# Fitting a minibinder to SsrA-binding protein

The binder covers a surface of bacterial SsrA-binding protein where strands, loops and a short helix meet. Hydrophobic side chains and exposed backbone lie there among lysines and arginines. All structures and outcomes here are predictions, with no binding measurements behind them.

Target sequence: MGIKIIVDNKKARFDYEIIEKYEAGLVLTGSEVKSIRAGNVNLKDSYIAFRNGEAFLQNAHISEYQSSSYNNHEPERLRKLLLHKEELDKIMGRVQEKSLSCVPLKLYFKGGRIKVEIGLGRGKKMHDKRQSIKQKDAKRELAKTLKRSR

Starting 92-residue minibinder: DEEFLEDLEAFLQALGQRVDYAEENPGRRSSIGGFEFDERDASNFSLEAIRELMDVLLEAAGKARSPEKREYLLEAYRRLKRVYEEKRRRAQ

Folding the sequences together gives this model.
Amino acid sequence: MGIKIIVDNKKARFDYEIIEKYEAGLVLTGSEVKSIRAGNVNLKDSYIAFRNGEAFLQNAHISEYQSSSYNNHEPERLRKLLLHKEELDKIMGRVQEKSLSCVPLKLYFKGGRIKVEIGLGRGKKMHDKRQSIKQKDAKRELAKTLKRSR
Amino acid sequence: DEEFLEDLEAFLQALGQRVDYAEENPGRRSSIGGFEFDERDASNFSLEAIRELMDVLLEAAGKARSPEKREYLLEAYRRLKRVYEEKRRRAQ
């Protein structure tokens, strides 16, 4: 069975340094499956929350779909992640470290099921972003100096 | 008809998401609010369609190799049966 990417969470990859990745299933309604098949899903600013020893995808948006056969879902409802117990325990233990977060990276079809890749990572510090900007500015100034001496 | 079959397939895929989890996690606790599979998805299906889904669930439960998968499928069946009976009574 092939893998078909539905959405890639580019913002999460920009905001976080990803240390580990895991594949999880999702608890979905039929109307949500229809919307996901149509590509009407957005993972921007979503994250993984833990409640009562379970993991949930929070703030993900799955648009309502038009159908006479379905009662629609709440687009941003809390959705349970389907993880192996060993993986869930490991992730929860690692998140207890103060600087680690768990965020969705991409949503895809695999083997007739909808899966989400989640990443365990650390938020990028503002200091690192400023330092990178200063280094780029310094390189630009050096290049200008070299042009002038020619 | 093609839309109808796609709706039934989406319903079964949503159920399959949970069935895979139950099979992979023996002894799991119920989620908050109990069963997260929302049988309301089927409330707008015809009585015939709900009956077909119920038959599929019973057959799958009979073939299930794990007790966790079997119990999950039977619970889904019982919830759909309630929807079926409520819809049938309202149709009379």
């Amino acid at each position: 069975m092939g893998i078909k990417i539905i959405v890639d969470n580019k913002k999460a990859r920009f905001d976080y340094e990803i240390i580990e990745k895991y594949e999880a299933g999702l608890v979905l309604t039929g109307s949500e499956v229809k919307s996901i098949r149509a590509g009407n899903v957005n993972l921007k600013d979503s994250y993984i929350a833990f409640r009562n020893g379970e993991a949930f995808l929070q703030n993900a948006h799955i648009s309502e779909y038009q159908s006479s056969s379905y009662n629609n879902h709440e687009p941003e409802r809390l959705r349970k992640l389907l993880l192996h117990k060993e993986e869930l325990d490991k992730i929860m233990g690692r998140v207890q470290e103060k600087s680690l977060s768990c965020v969705p990276l991409k949503l895809y079809f695999k083997g007739g099921r909808i899966k989400v890749e989640i990443g365990l990572g650390r938020g990028k510090k503002m200091h690192d972003k400023r330092q990178s900007i200063k280094q780029k500015d310094a390189k630009r100034e050096l290049a200008k100096t070299l042009k002038r001496s020619r | 008809d093609e839309e109808f079959l796609e709706d039934l397939e989406a319903f079964l895929q949503a159920l399959g998401q949970r069935v895979d989890y139950a099979e992979e996690n023996p002894g799991r606790r119920s989620s908050i609010g109990g069963f997260e599979f929302d049988e309301r998805d089927a409330s707008n299906f015809s009585l015939e369609a709900i009956r077909e889904l119920m038959d599929v669930l019973l057959e799958a439960a009979g073939k299930a190799r794990s007790p966790e998968k079997r119990e999950y499928l039977l619970e889904a069946y019982r919830r759909l049966k309630r929807v079926y009976e409520e819809k049938r009574r309202r149709a009379q």

Every swap is made in the binder, and each mutant is compared with the parent, the best design up to that point.

## 1. How does L5→I/Q13→F/I32→V fare?

It ranks higher and becomes the parent. In the binder's first helix, Q13 touches target V33 and hydrogen-bonds to R37. F13 keeps V33 and also reaches target F109, G112, R113 and I114, while binder E9 picks up R37 in a salt bridge.

Position 5 makes no lasting contact either way, and the loop swap at 32 gives up target N52. Binder E36 and S43 lose target K80 and N71, respectively. Burying the aromatic ring probably drives the gain, though no mutant isolates it.

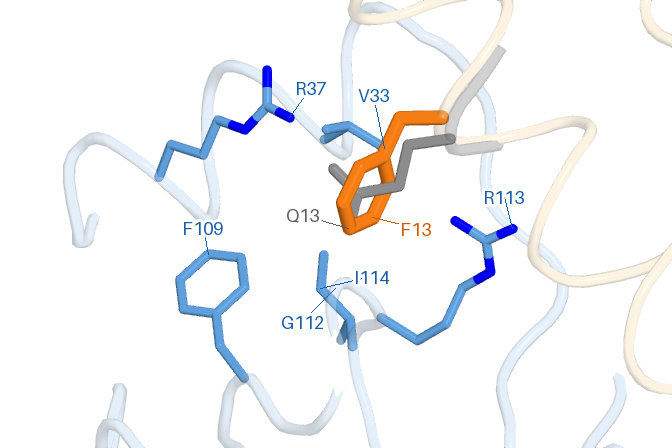
Q13→F near target V33, R37, F109 and I114, with the old side chain gray, the new one orange and target residues blue. In every panel, a dashed line is a polar contact in that particular model; some don't hold up in repeat predictions, and the text doesn't count them.

## 2. What does Y21→I do?

Predicted affinity is lower. Y21, late in the first helix, lies against target L82 and L83 and hydrogen-bonds to the L83 backbone. The mutant cannot be placed reliably. Isoleucine is hydrophobic too, but presumably lacks the reach and the hydroxyl that suit this spot.

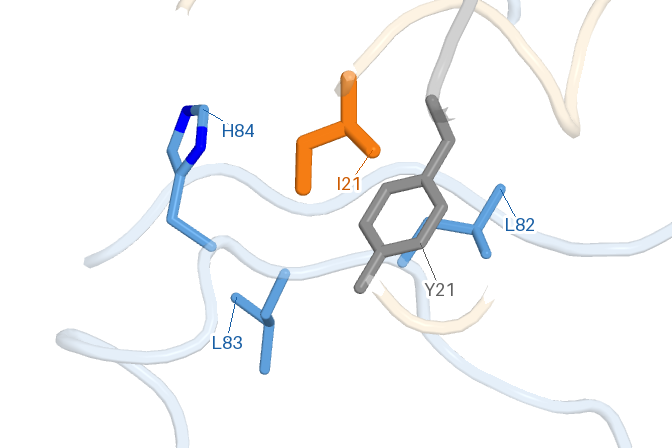
Y21→I beside target L82, L83 and H84.

## 3. What happens with Q17→R?

The mutant ranks far lower. From the first helix, Q17 hydrogen-bonds to the backbone of target L26 and I114 and rests against R113 and I114. With arginine, no dependable binding arrangement emerges. An amide can both donate and accept hydrogen bonds, whereas arginine's side chain only donates, and it probably brings unwelcome bulk and positive charge beside target R113.

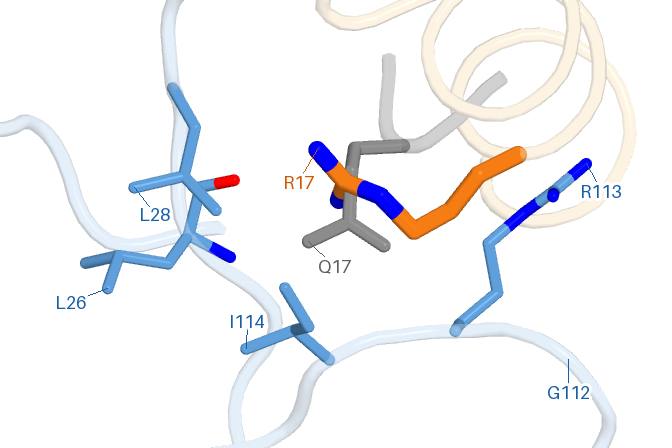
Q17→R laid onto the parent's pose, near target L26, R113 and I114.

## 4. Where does Y21→V land?

It comes out far behind in the prediction, and its placement is uncertain. Valine is smaller still than isoleucine and likewise has no hydroxyl. Both results suggest that short, branched side chains cannot replace tyrosine's contacts with target L82 and L83.

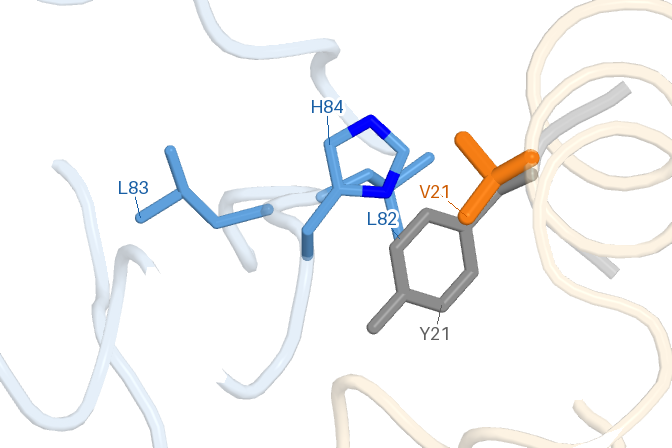
Y21→V with target L82, L83 and H84.

## 5. What is the effect of A14→I?

The modelled interaction gets weaker. A14 sits in the first helix directly against target T29, and the mutant has no clear docking position. A likely reading is that a methyl group fits here, while isoleucine holds the helix away.

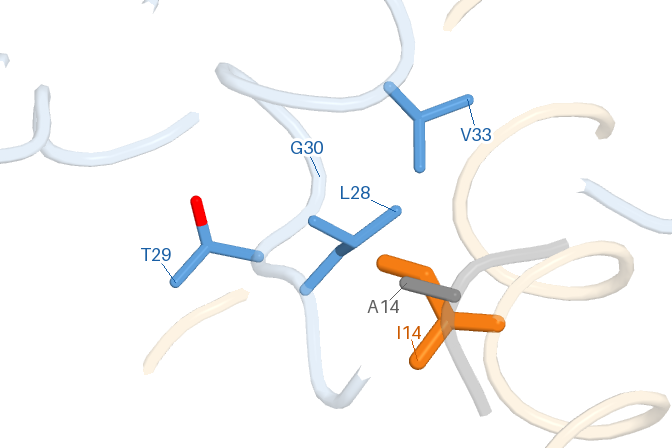
A14→I among target L28, T29, G30 and V33.

## 6. How does D20→N compare?

It ranks lower. D20, in the first helix, forms a salt bridge with target R113. Asparagine still touches that arginine but is neutral. Since the two binder side chains are nearly the same size, the lost charge is the likeliest cause.

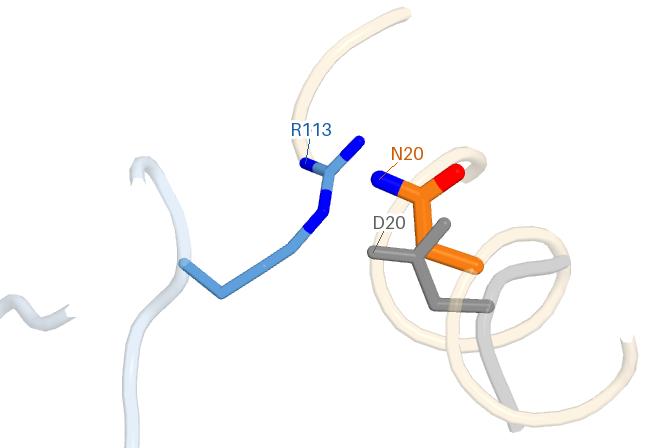
D20→N next to target R113.

## 7. What comes of G16→Q?

Predicted affinity is lower than the parent's. The backbone of G16, in the first helix, hydrogen-bonds to target R113. Glutamine leans against R113 without that bond, and its packing apparently does not make up the difference.

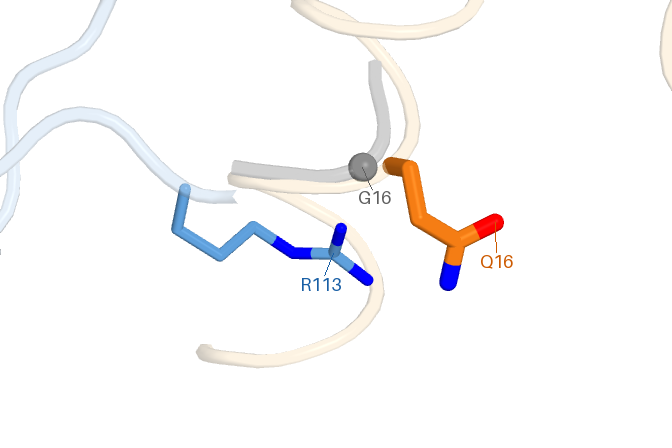
G16→Q alongside target R113.

## 8. What about F11→W/F13→W/G16→Y?

The modelled interaction gets much weaker. In the parent's first helix, F11 grazes target G30 and Y70, F13 occupies the patch around target V33 and F109, and G16 bonds to target R113. With all three enlarged, the complex cannot be modelled with confidence. Crowding is plausible, but this mutant alone cannot show which swap is responsible.

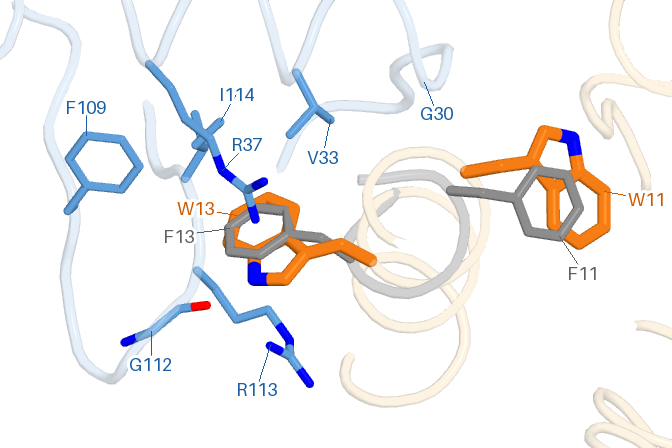
F11→W/F13→W near target G30, V33, F109 and R113.

## 9. Where does F11→M/R28→T stand?

It comes out behind in the prediction. Binder F11 only brushes the target, while R28, in the loop after the first helix, hydrogen-bonds to the backbone of target L83 and lies along K85. The mutant's contacts are unresolved. Threonine may be too short to stand in for arginine, though losing the ring at 11 could also matter.

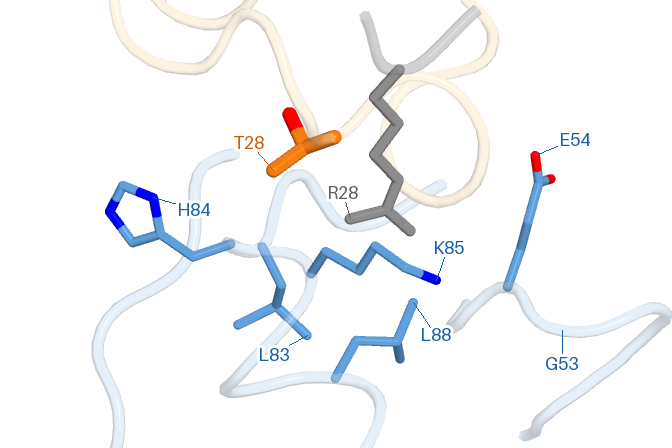
R28→T near target E54, L83, H84 and K85.

## 10. What does F13→W do by itself?

Predicted affinity is far lower. Phenylalanine nestles among target V33, F109, G112, R113 and I114, but tryptophan yields no trustworthy fit, which suggests that the hollow is too small for a double ring. This swap alone could account for the result of mutant 8.

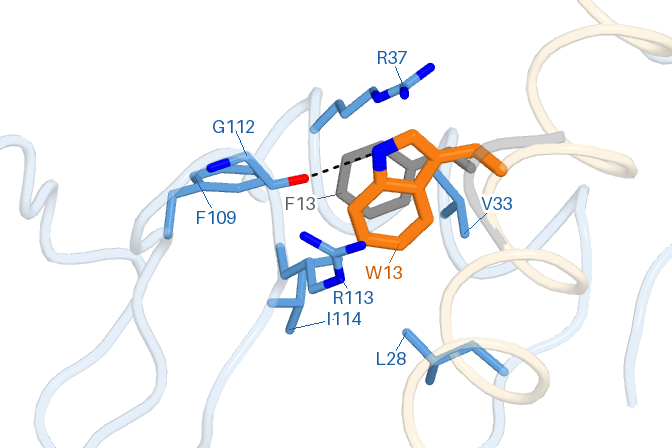
F13→W amid target V33, F109, G112, R113 and I114.

## 11. How does D20→S/S30→T turn out?

The pair ranks lower. S20 touches and hydrogen-bonds to target R113, but the salt bridge is gone. In the binder's loop, position 30 trades a faint contact with target K80 for equally faint ones with L83, H84 and K85. As with D20→N, the missing charge is a reasonable explanation, although the loop swap may contribute.

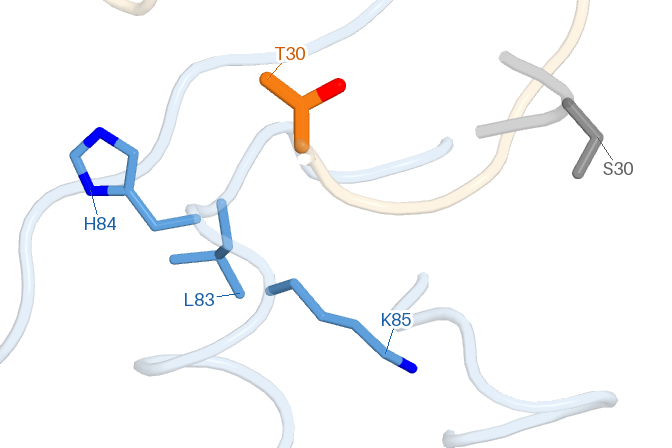
S30→T by target L83, H84 and K85, with the parent laid onto the new pose.

## 12. What follows from F13→S/D20→E?

The mutant comes out far behind in the prediction, with no settled position on the target. Serine removes the ring that covers target V33, F109 and I114. Glutamate keeps the charge that pairs with target R113 but sets it farther out. The lost ring seems the greater disruption, though neither swap is tested alone.

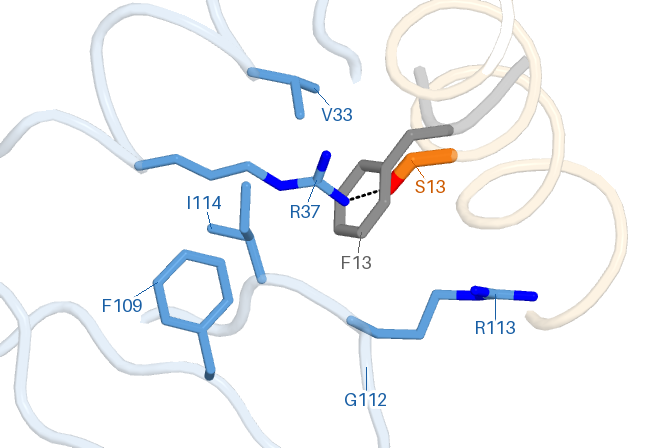
F13→S facing target V33, F109 and I114.

## 13. What is the result of A10→M/A14→S?

It ranks far lower. These first-helix alanines lie close against the target, A10 on G30, V33 and K34, and A14 on T29. How the mutant would dock is unclear. Methionine may crowd a tight junction, serine may bury an unpaired hydroxyl, or both may happen.

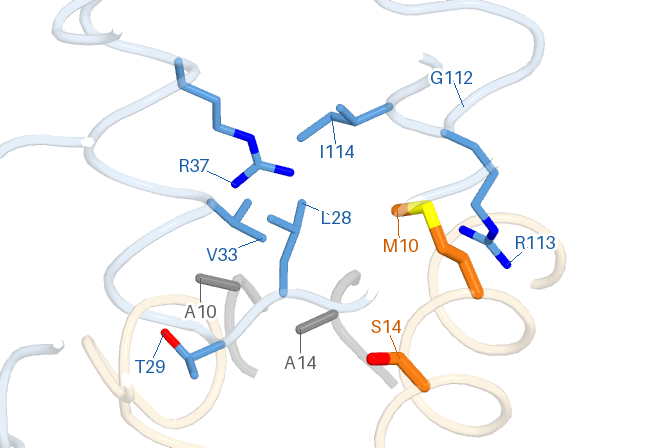
A10→M/A14→S laid onto the parent's pose, near target L28, T29, V33 and R37.

## 14. How does G16→Y/D41→E do?

The modelled interaction gets stronger, and both swaps pass into the parent. In the second helix, D41 rests on target Y70. The longer E41 instead touches target G30 and hydrogen-bonds to the backbone of target G30 and S31. They lie at the start of a helix, where free backbone NH groups typically welcome a carboxylate.

Y16 merely skims target R113, without glycine's backbone bond. Elsewhere, the binder's own S31 gains packing and hydrogen bonds with target L83, while binder D7 loses its bond to target S69. E41 looks the likelier source of the gain, but the swaps are not separated.

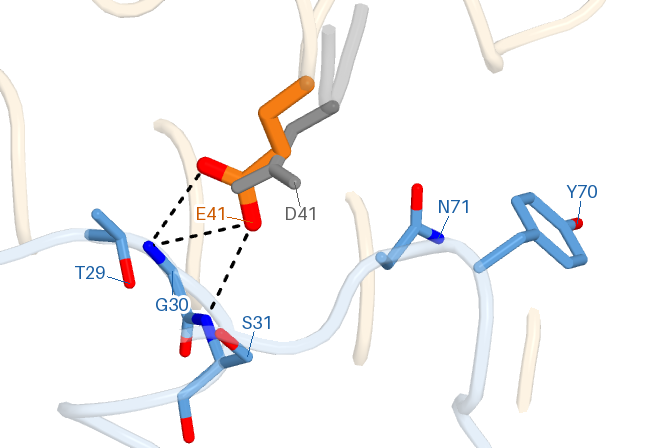
D41→E with target T29, G30, S31, Y70 and N71.

## 15. Where does E52→I rank?

It ranks higher and is carried forward. Position 52, in the third helix, has no persistent contact with the target before or after. Binder R18 loses its packing with target L82, and binder Y21 with target H84. The contacts do not explain this gain.

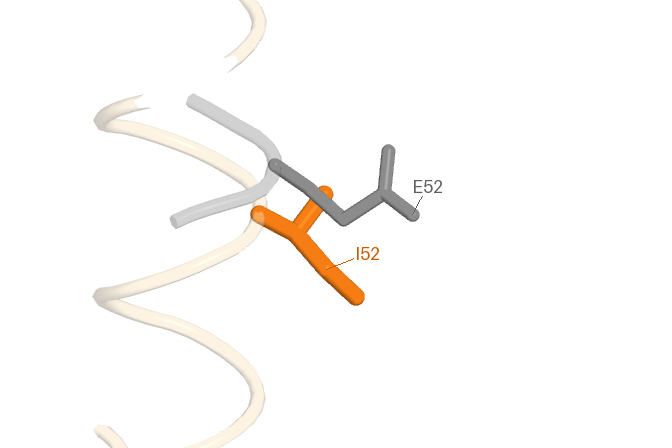
E52→I, with no target residue close enough to draw.

## 16. What happens with F37→E?

Predicted affinity is higher, so the swap is kept. F37, in the second helix, has no regular partner on the target, whereas E37 lies against target T29 and forms a salt bridge with R77. The acid appears to exploit a positive charge that phenylalanine leaves unused.

Other contacts shift too. Binder R18 meets target V27, and binder R28 pairs with target E54 and touches K85. Binder Y21 and N25 lose contacts with target H84, and binder E24 loses a salt bridge to target K115.

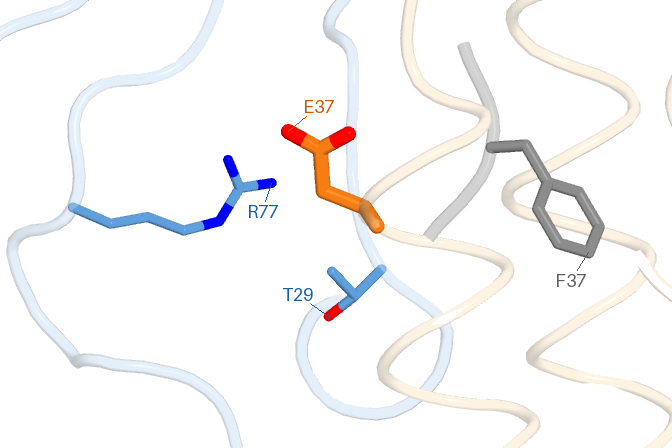
F37→E beside target T29 and R77, with the parent laid onto the new pose.

## Which design ranks highest overall?

Mutant 16 does, and it comes out far ahead of the start in the prediction, with a confidently modelled interface. It carries L5→I/Q13→F/G16→Y/I32→V/F37→E/D41→E/E52→I.

Final sequence: DEEFIEDLEAFLFALYQRVDYAEENPGRRSSVGGFEEDEREASNFSLEAIRILMDVLLEAAGKARSPEKREYLLEAYRRLKRVYEEKRRRAQ

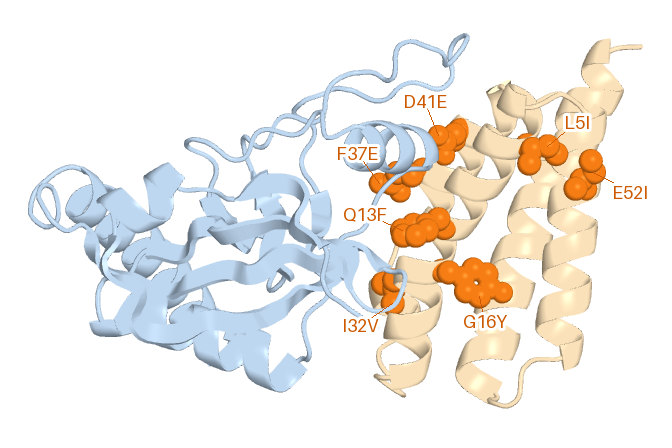
The final complex, with the target pale blue, the binder pale orange and side chains that differ from the start as orange spheres.

## What does this target want from a binder?

The predictions favor a closely fitted first helix. It has small residues at 10 and 14, phenylalanine at 13 for the hydrophobic patch, glutamine at 17 for the target's backbone, and tyrosine at 21 against target L82 and L83. Around that core they favor well-placed acids: aspartate at 20 for target R113, glutamate at 37 for target R77, and probably glutamate at 41 for the backbone of target G30 and S31.

They disfavor tryptophan at 13, isoleucine at 14, glutamine at 16, arginine at 17, a neutral residue at 20 and short, branched side chains at 21. Methionine at 10, serine at 13 and threonine at 28 also look risky, though each appears only alongside another swap.